Q: The target is a PqqD family protein from Chloroflexota.

Target sequence: MELNKYPAPHNQVATRIVDGSAVIVLADSGEVMVLNAVGTRIWQLTDGIRTVQEIIESIQREYAVAPEQAHNDVAELLQKLMDSNALVLREQPIPSPIK

Starting minibinder sequence: SLAILNMYLSQIQDMIDLVKEFKKKNPSIDPKIFDEMIDLLKQVAELIKRNSEEQQRRIVKGAKRLVKAFLRENLGANYELGGDEDEALNQ

Structure prediction before any mutation:
Amino acid sequence: MELNKYPAPHNQVATRIVDGSAVIVLADSGEVMVLNAVGTRIWQLTDGIRTVQEIIESIQREYAVAPEQAHNDVAELLQKLMDSNALVLREQPIPSPIK
Amino acid sequence: SLAILNMYLSQIQDMIDLVKEFKKKNPSIDPKIFDEMIDLLKQVAELIKRNSEEQQRRIVKGAKRLVKAFLRENLGANYELGGDEDEALNQ
Repeated sequence: MELNKYPAPHNQVATRIVDGSAVIVLADSGEVMVLNAVGTRIWQLTDGIRTVQEIIESIQREYAVAPEQAHNDVAELLQKLMDSNALVLREQPIPSPIK
Repeated sequence: SLAILNMYLSQIQDMIDLVKEFKKKNPSIDPKIFDEMIDLLKQVAELIKRNSEEQQRRIVKGAKRLVKAFLRENLGANYELGGDEDEALNQ
């Protein structure tokens, strides 16, 4: 998993936090993904502005887990989401209207 | 076609109306969870407008499963939304 890329939701999903869980509807297949608590937090951090590394660091800090564990869990989920066409890895951050 | 698109959008609206009805009937439940589901269904309607007829059918099928699971898990309700030939009966 390339740590300096910017994961962002694919534009072909509908998504919302419902009752504390991220729900992702995929246009390509009609499949629905419902994420657990940690997965929901990782999804919330996939804003196209944070790098993979920054997401891992946030999870490590928030859940007080070892760096290797945070890395593996984040990378595993992000790979699953990419394989399902739920997110893309961008080379550059989504442009900010300020700055 | 436009007629088929309108049929699918009508099915999404029926789901929104159903969630609104359950929200009204269950005032002891935090209304936020119903509003969150309704907002998601509105996004699904927009997704339908941007996709091919085959994808529209699949998206509607996924939305029916989602609403059915949502109502079952939060209200104990088992609800049939019909028109999905790929689902088992009563699920």

A: Every structure and binding effect discussed here is computed rather than measured.

Q: Is D to N at position 39 of the binder tolerated without loss of affinity?

A: No, predicted affinity falls sharply. In the binder's second helix, D39 lies against the target's R16 and forms a salt bridge with it. Asparagine keeps the contact but loses the salt bridge, and the binder's E36 also stops packing against R16. Since the two side chains are similar in size, the negative charge is probably what matters.

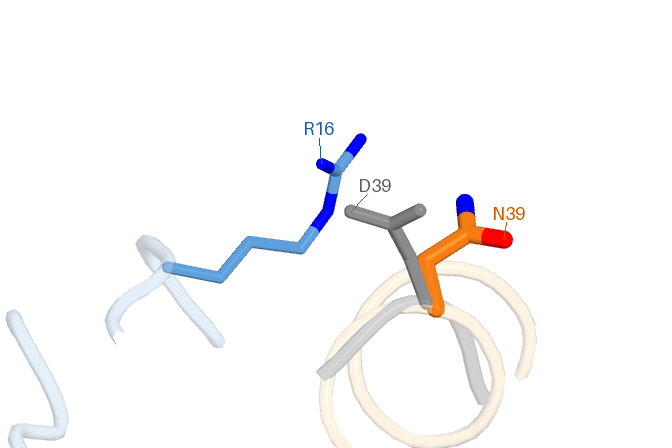
D to N at position 39 is shown beside the target's R16, with the old side chain gray, the new one orange and the target blue. Dashes in these pictures mark polar contacts in a single prediction; the discussion ignores those that don't recur across predictions.

Q: How does E to I at position 80 affect affinity for the target?

A: Predicted affinity decreases greatly. This binder position is in a loop, and neither residue makes lasting contact with the target, so the contacts do not explain the loss.

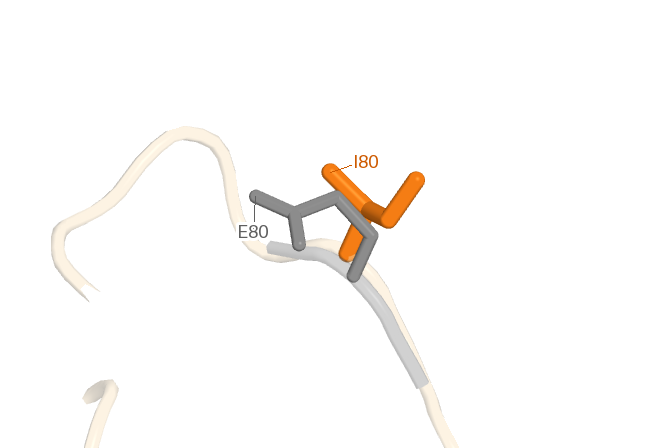
E to I at position 80 is shown, with no target residue close enough to draw.

Q: Were the binder to carry E to H at position 36, how would it fare against the parent sequence?

A: Likely far worse. E36, in the second helix, lies along the target's R16, I17 and V18 and hydrogen bonds to the backbone of its D19. Histidine still touches R16 and forms hydrogen bonds to it and to the I17 backbone, while the binder's L47 gains contact with the target's A14. These gains apparently cannot replace the reach to V18 and D19, or a negative charge near R16.

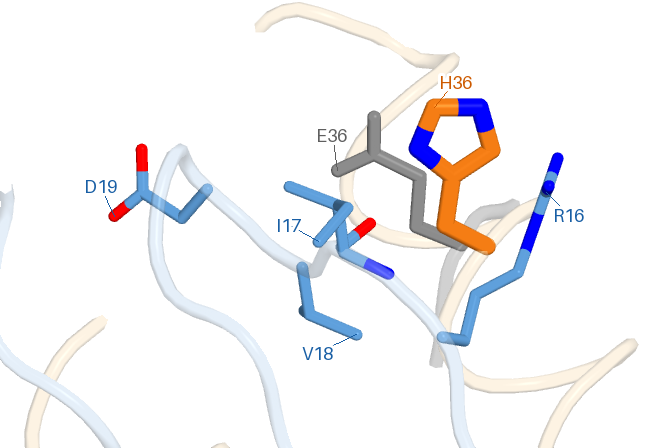
E to H at position 36 is shown with the target's R16, I17, V18 and D19.

Q: Does the mutant with R to I at position 58 retain less affinity than the parent sequence?

A: Yes, it is predicted to retain less. R58, in the binder's third helix, touches the target's S29 and hydrogen bonds to the backbone of its D28. Isoleucine keeps the S29 contact, but its side chain cannot donate a hydrogen bond, which may account for the decline.

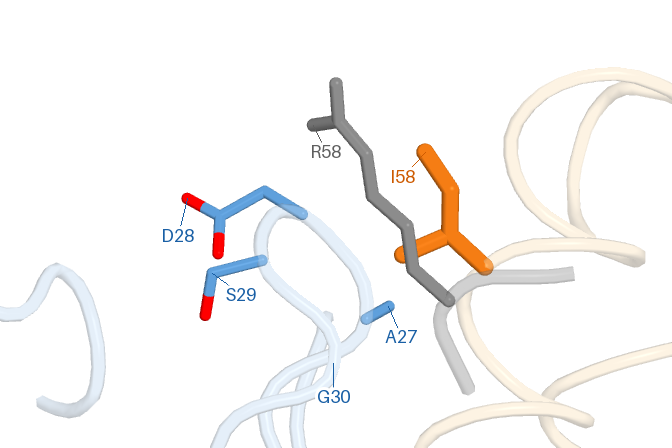
R to I at position 58 is shown with the target's A27, D28, S29 and G30.

Q: Can the binder take L to I at position 47 without losing affinity?

A: No, the predicted loss is large. L47, in the second helix, nestles against the target's Q12, V13 and A27, whereas the mutant cannot be placed reliably on the target. Isoleucine is just as large but branches nearer the backbone, which may suit this patch or the helix less well.

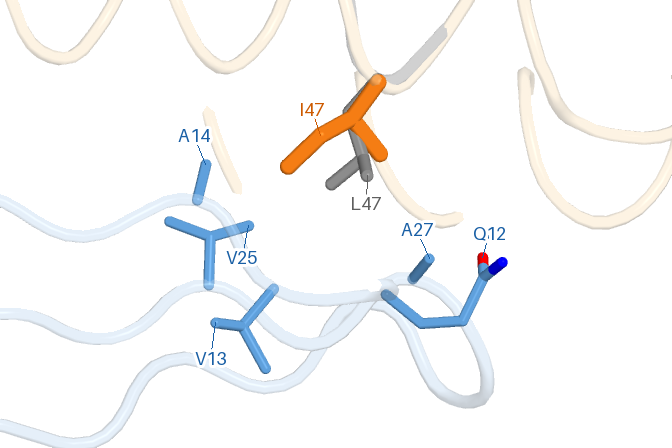
L to I at position 47 is laid onto the parent sequence's pose, near the target's Q12, V13 and A27.

Q: What does A to G at position 45 do to affinity?

A: Predicted affinity increases, and this mutant becomes the parent sequence. The position is in the binder's second helix, but neither residue consistently touches the target. Glycine usually makes a helix less stable, and the contacts offer no reason for the gain.

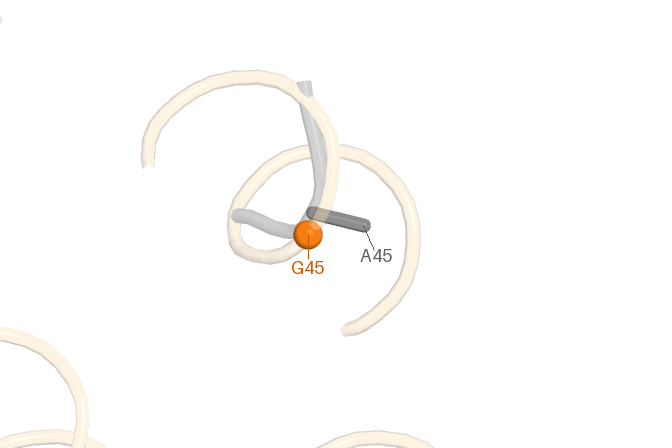
A to G at position 45 is shown, with no target residue near enough to appear.

Q: How would a binder carrying V to W at position 44 compare with the parent sequence?

A: It would likely do far worse. V44, in the second helix, meets the target's V25, pairing two small hydrophobic side chains. With tryptophan, no dependable binding arrangement emerges, suggesting that there is too little room for its double ring.

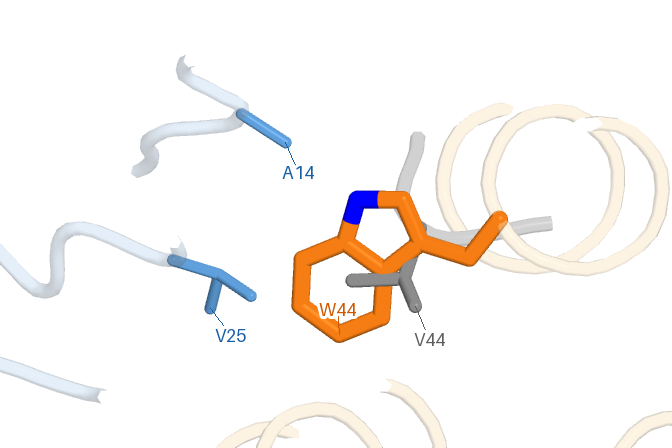
V to W at position 44 is shown with the target's A14 and V25.

Q: With G45 now in the binder, does E to I at position 80 leave less affinity than the parent sequence has?

A: Yes, predicted affinity is lower. Again, neither loop residue steadily engages the target. The mutation is unfavorable in both backgrounds, for no reason visible at the interface.

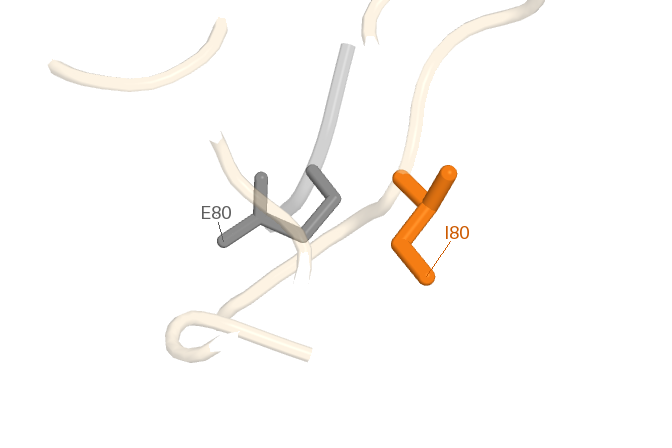
E to I at position 80 is shown, with no target residue within drawing range.

Q: Is E to Y at position 36 tolerated without loss of affinity?

A: No, modelled affinity drops steeply. In the parent sequence, E36 touches the target's R16 and V18 and hydrogen bonds to its D19 backbone, while the mutant's placement is uncertain. Both histidine and tyrosine fare badly, so this site seems to prefer a flexible acidic side chain to a ring.

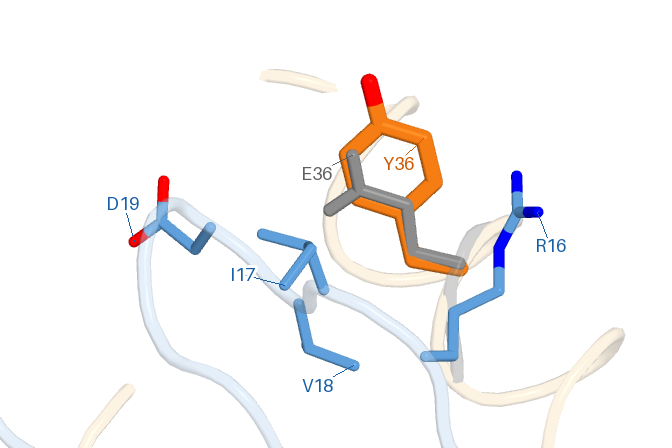
E to Y at position 36 is shown with the target's R16, I17, V18 and D19.

Q: What is the effect of F to W at position 70 on affinity?

A: Computed affinity decreases greatly. F70, in the binder's third helix, rests on the target's V18, which tryptophan only grazes. The binder's D39 gains packing against the target's R16, but the binder's R58 loses its hydrogen bond to the target's D28. The larger ring may fit poorly enough to shift the helix.

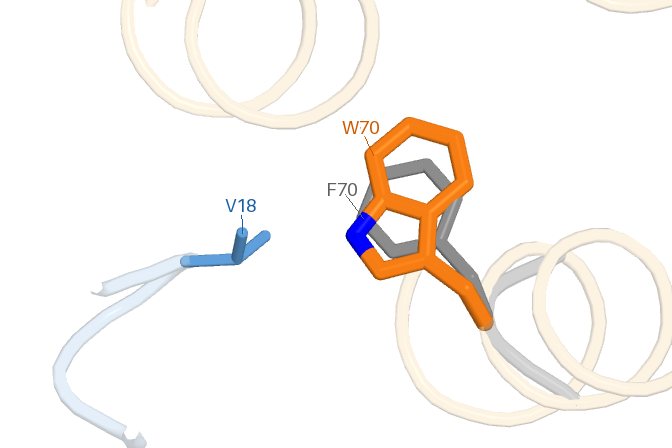
F to W at position 70 is shown with the target's V18.

Q: Were the binder to carry R to G at position 58, how would it fare?

A: Likely far worse than the parent sequence. The hydrogen bond to the target's D28 and the contact with its S29 give way to a faint touch on its G30. The binder's L66 also loses the target's V32. Isoleucine kept the S29 contact and cost less, so side chain packing may matter here, and glycine may also loosen the helix.

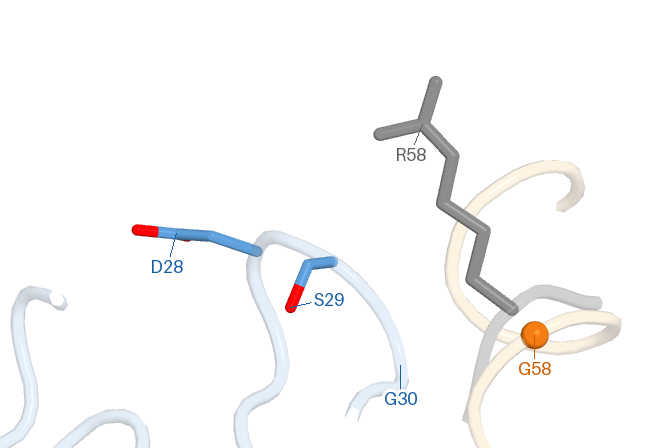
R to G at position 58 is shown with the target's D28, S29 and G30.

Q: Does the mutant with I to W at position 59 hold less affinity than the parent sequence?

A: Yes, it is expected to hold much less. I59, in the binder's third helix, sits against the target's A27, and the mutant has no convincing bound position. As at position 44, tryptophan probably crowds a closely fitted hydrophobic contact.

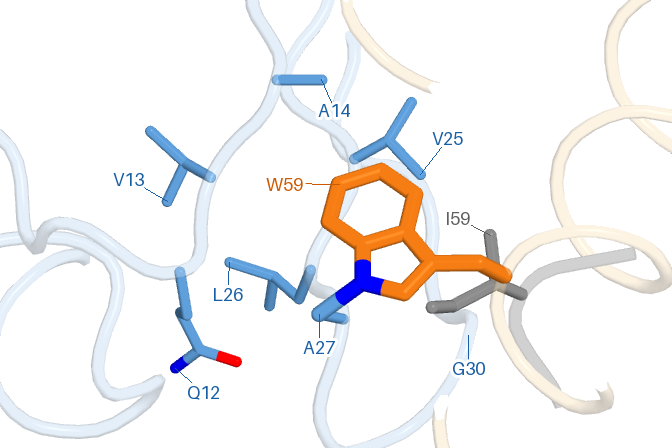
I to W at position 59 is shown among target residues including V13, V25 and A27.

Q: Does the binder tolerate L to I at position 71 without losing affinity?

A: Yes, and predicted affinity even improves, so I71 joins G45 in the parent sequence. Neither residue at this third helix position makes steady contact with the target, but the binder's D39 gains packing against the target's R16. A small adjustment within the binder could be responsible.

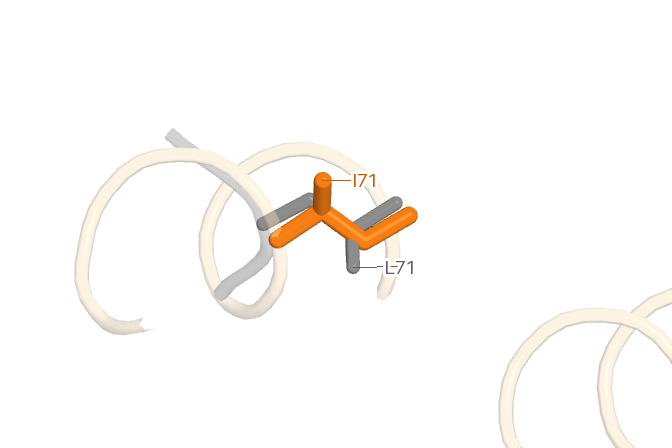
L to I at position 71 is shown, with no target residue close enough to include.

Q: How does L to I at position 40 affect affinity?

A: Predicted affinity decreases sharply. L40, in the binder's second helix, touches the target's A14, T15, R16 and V23, and isoleucine misses V23. The binder's E36 also loses its packing against the target's R16 and I17, and the binder's L47 loses the target's V13. The change in branching seems to disturb the fit along the helix.

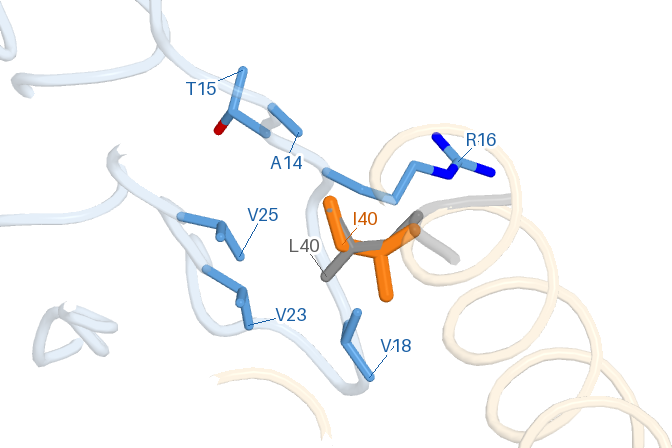
L to I at position 40 is shown with target residues including A14, T15, R16 and V23.

Q: With N to L at position 78, how would the binder compare with the parent sequence?

A: It would likely be far worse. Neither residue at this loop position has a lasting target contact, so the interface gives no explanation. Asparagine can adopt backbone shapes that leucine disfavors, which might matter to the binder's fold.

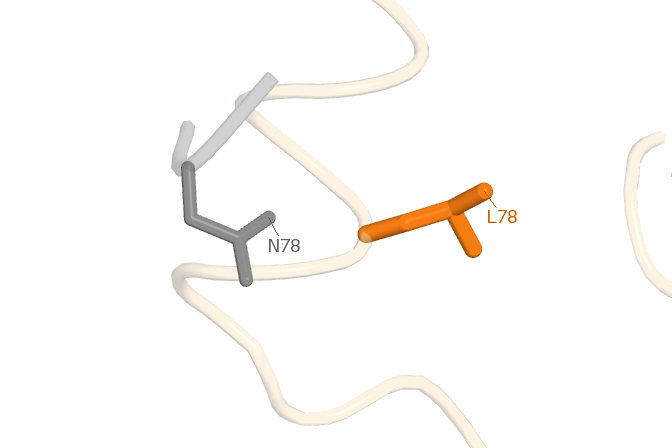
N to L at position 78 is shown with the old binder laid onto the new pose and no target residue nearby.

Q: Does the mutant with S to G at position 28 retain less affinity than the parent sequence?

A: No, it is predicted to retain about the same, and the mutation is not carried forward. This binder loop position has no steady target contact with either residue, consistent with a neutral change.

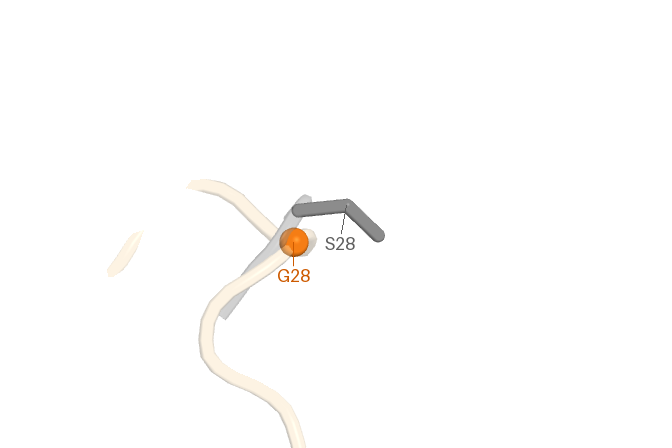
S to G at position 28 is shown, with no target residue near enough to draw.

Q: Is Q to L at position 91 tolerated without loss of affinity?

A: Yes, predicted affinity is essentially unchanged, and the parent sequence stays as it is. This is the tip of the binder's tail, where neither glutamine nor leucine settles against the target.

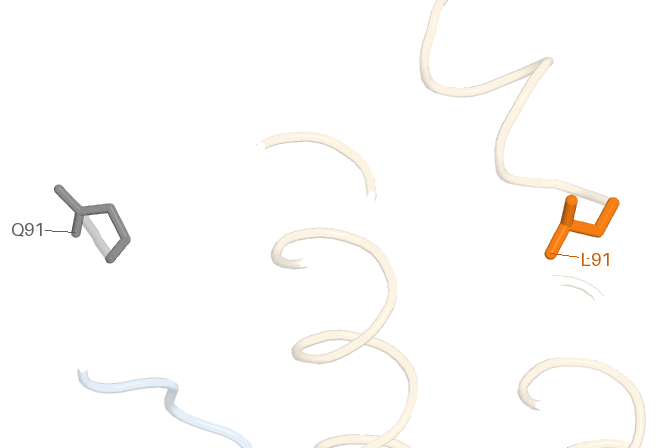
Q to L at position 91 is shown with the old binder laid onto the new pose and no target residue in range.

Q: What effect does Q to F at position 55 have on affinity?

A: Predicted affinity decreases. Q55, in the binder's third helix, only brushes the target's A27 and D28. Phenylalanine packs against both, and the binder's N51 gains a hydrogen bond to the target's Q12. The added contacts do not explain the decline, though covering the charged D28 with a nonpolar ring may carry a cost.

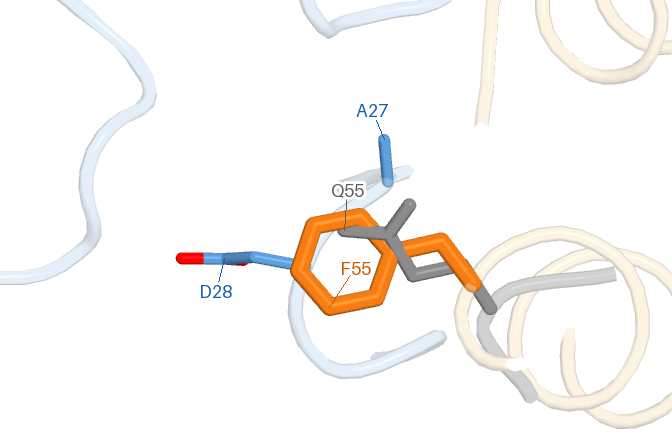
Q to F at position 55 is shown with the target's A27 and D28.

Q: Which design comes out best overall?

A: The one combining A to G at position 45 with L to I at position 71. It is predicted to bind better than the starting design, with a confidently modelled interface, although neither changed residue steadily touches the target.

Final sequence: SLAILNMYLSQIQDMIDLVKEFKKKNPSIDPKIFDEMIDLLKQVGELIKRNSEEQQRRIVKGAKRLVKAFIRENLGANYELGGDEDEALNQ

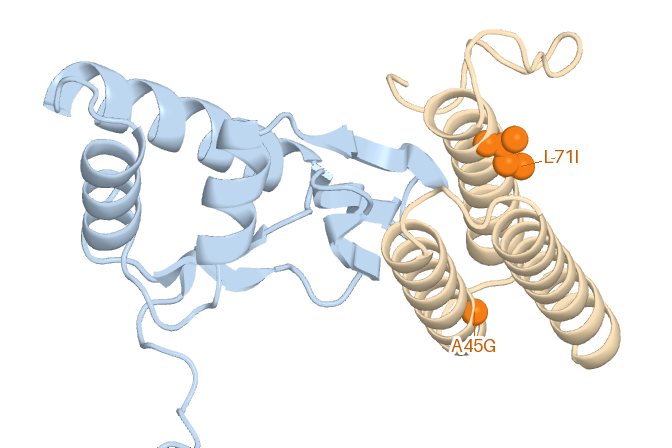
The final complex is shown with the target pale blue, the binder pale orange and the changed binder residues, G45 and I71, as orange spheres.

Q: What does this target want from a binder?

A: The predictions favor two helices laying closely fitted hydrophobic side chains across the target's strands and adjoining loops. The binder's L40 covers the target's A14 to R16 and V23, while binder V44 meets target V25, binder L47 and I59 meet target A27, and binder F70 meets target V18. Shape appears to matter, with leucine preferred over isoleucine at 40 and 47, and tryptophan disfavored at 44, 59 and 70.

Around that core, they favor acidic side chains at binder positions 36 and 39, near the target's R16. Arginine is preferred at 58, against the target's S29, although its hydrogen bond to the target's D28 is absent from the final model. The binder's I33, M37, Q43, R50 and L66 also make contacts, but no mutant tests them.

The predictions argue against rings at binder positions 36 and 55, removing the charge at 39, and hydrophobic replacements at loop positions 78 and 80. They favor keeping the contacting side chains and making small changes beside them, as with glycine at 45 and isoleucine at 71.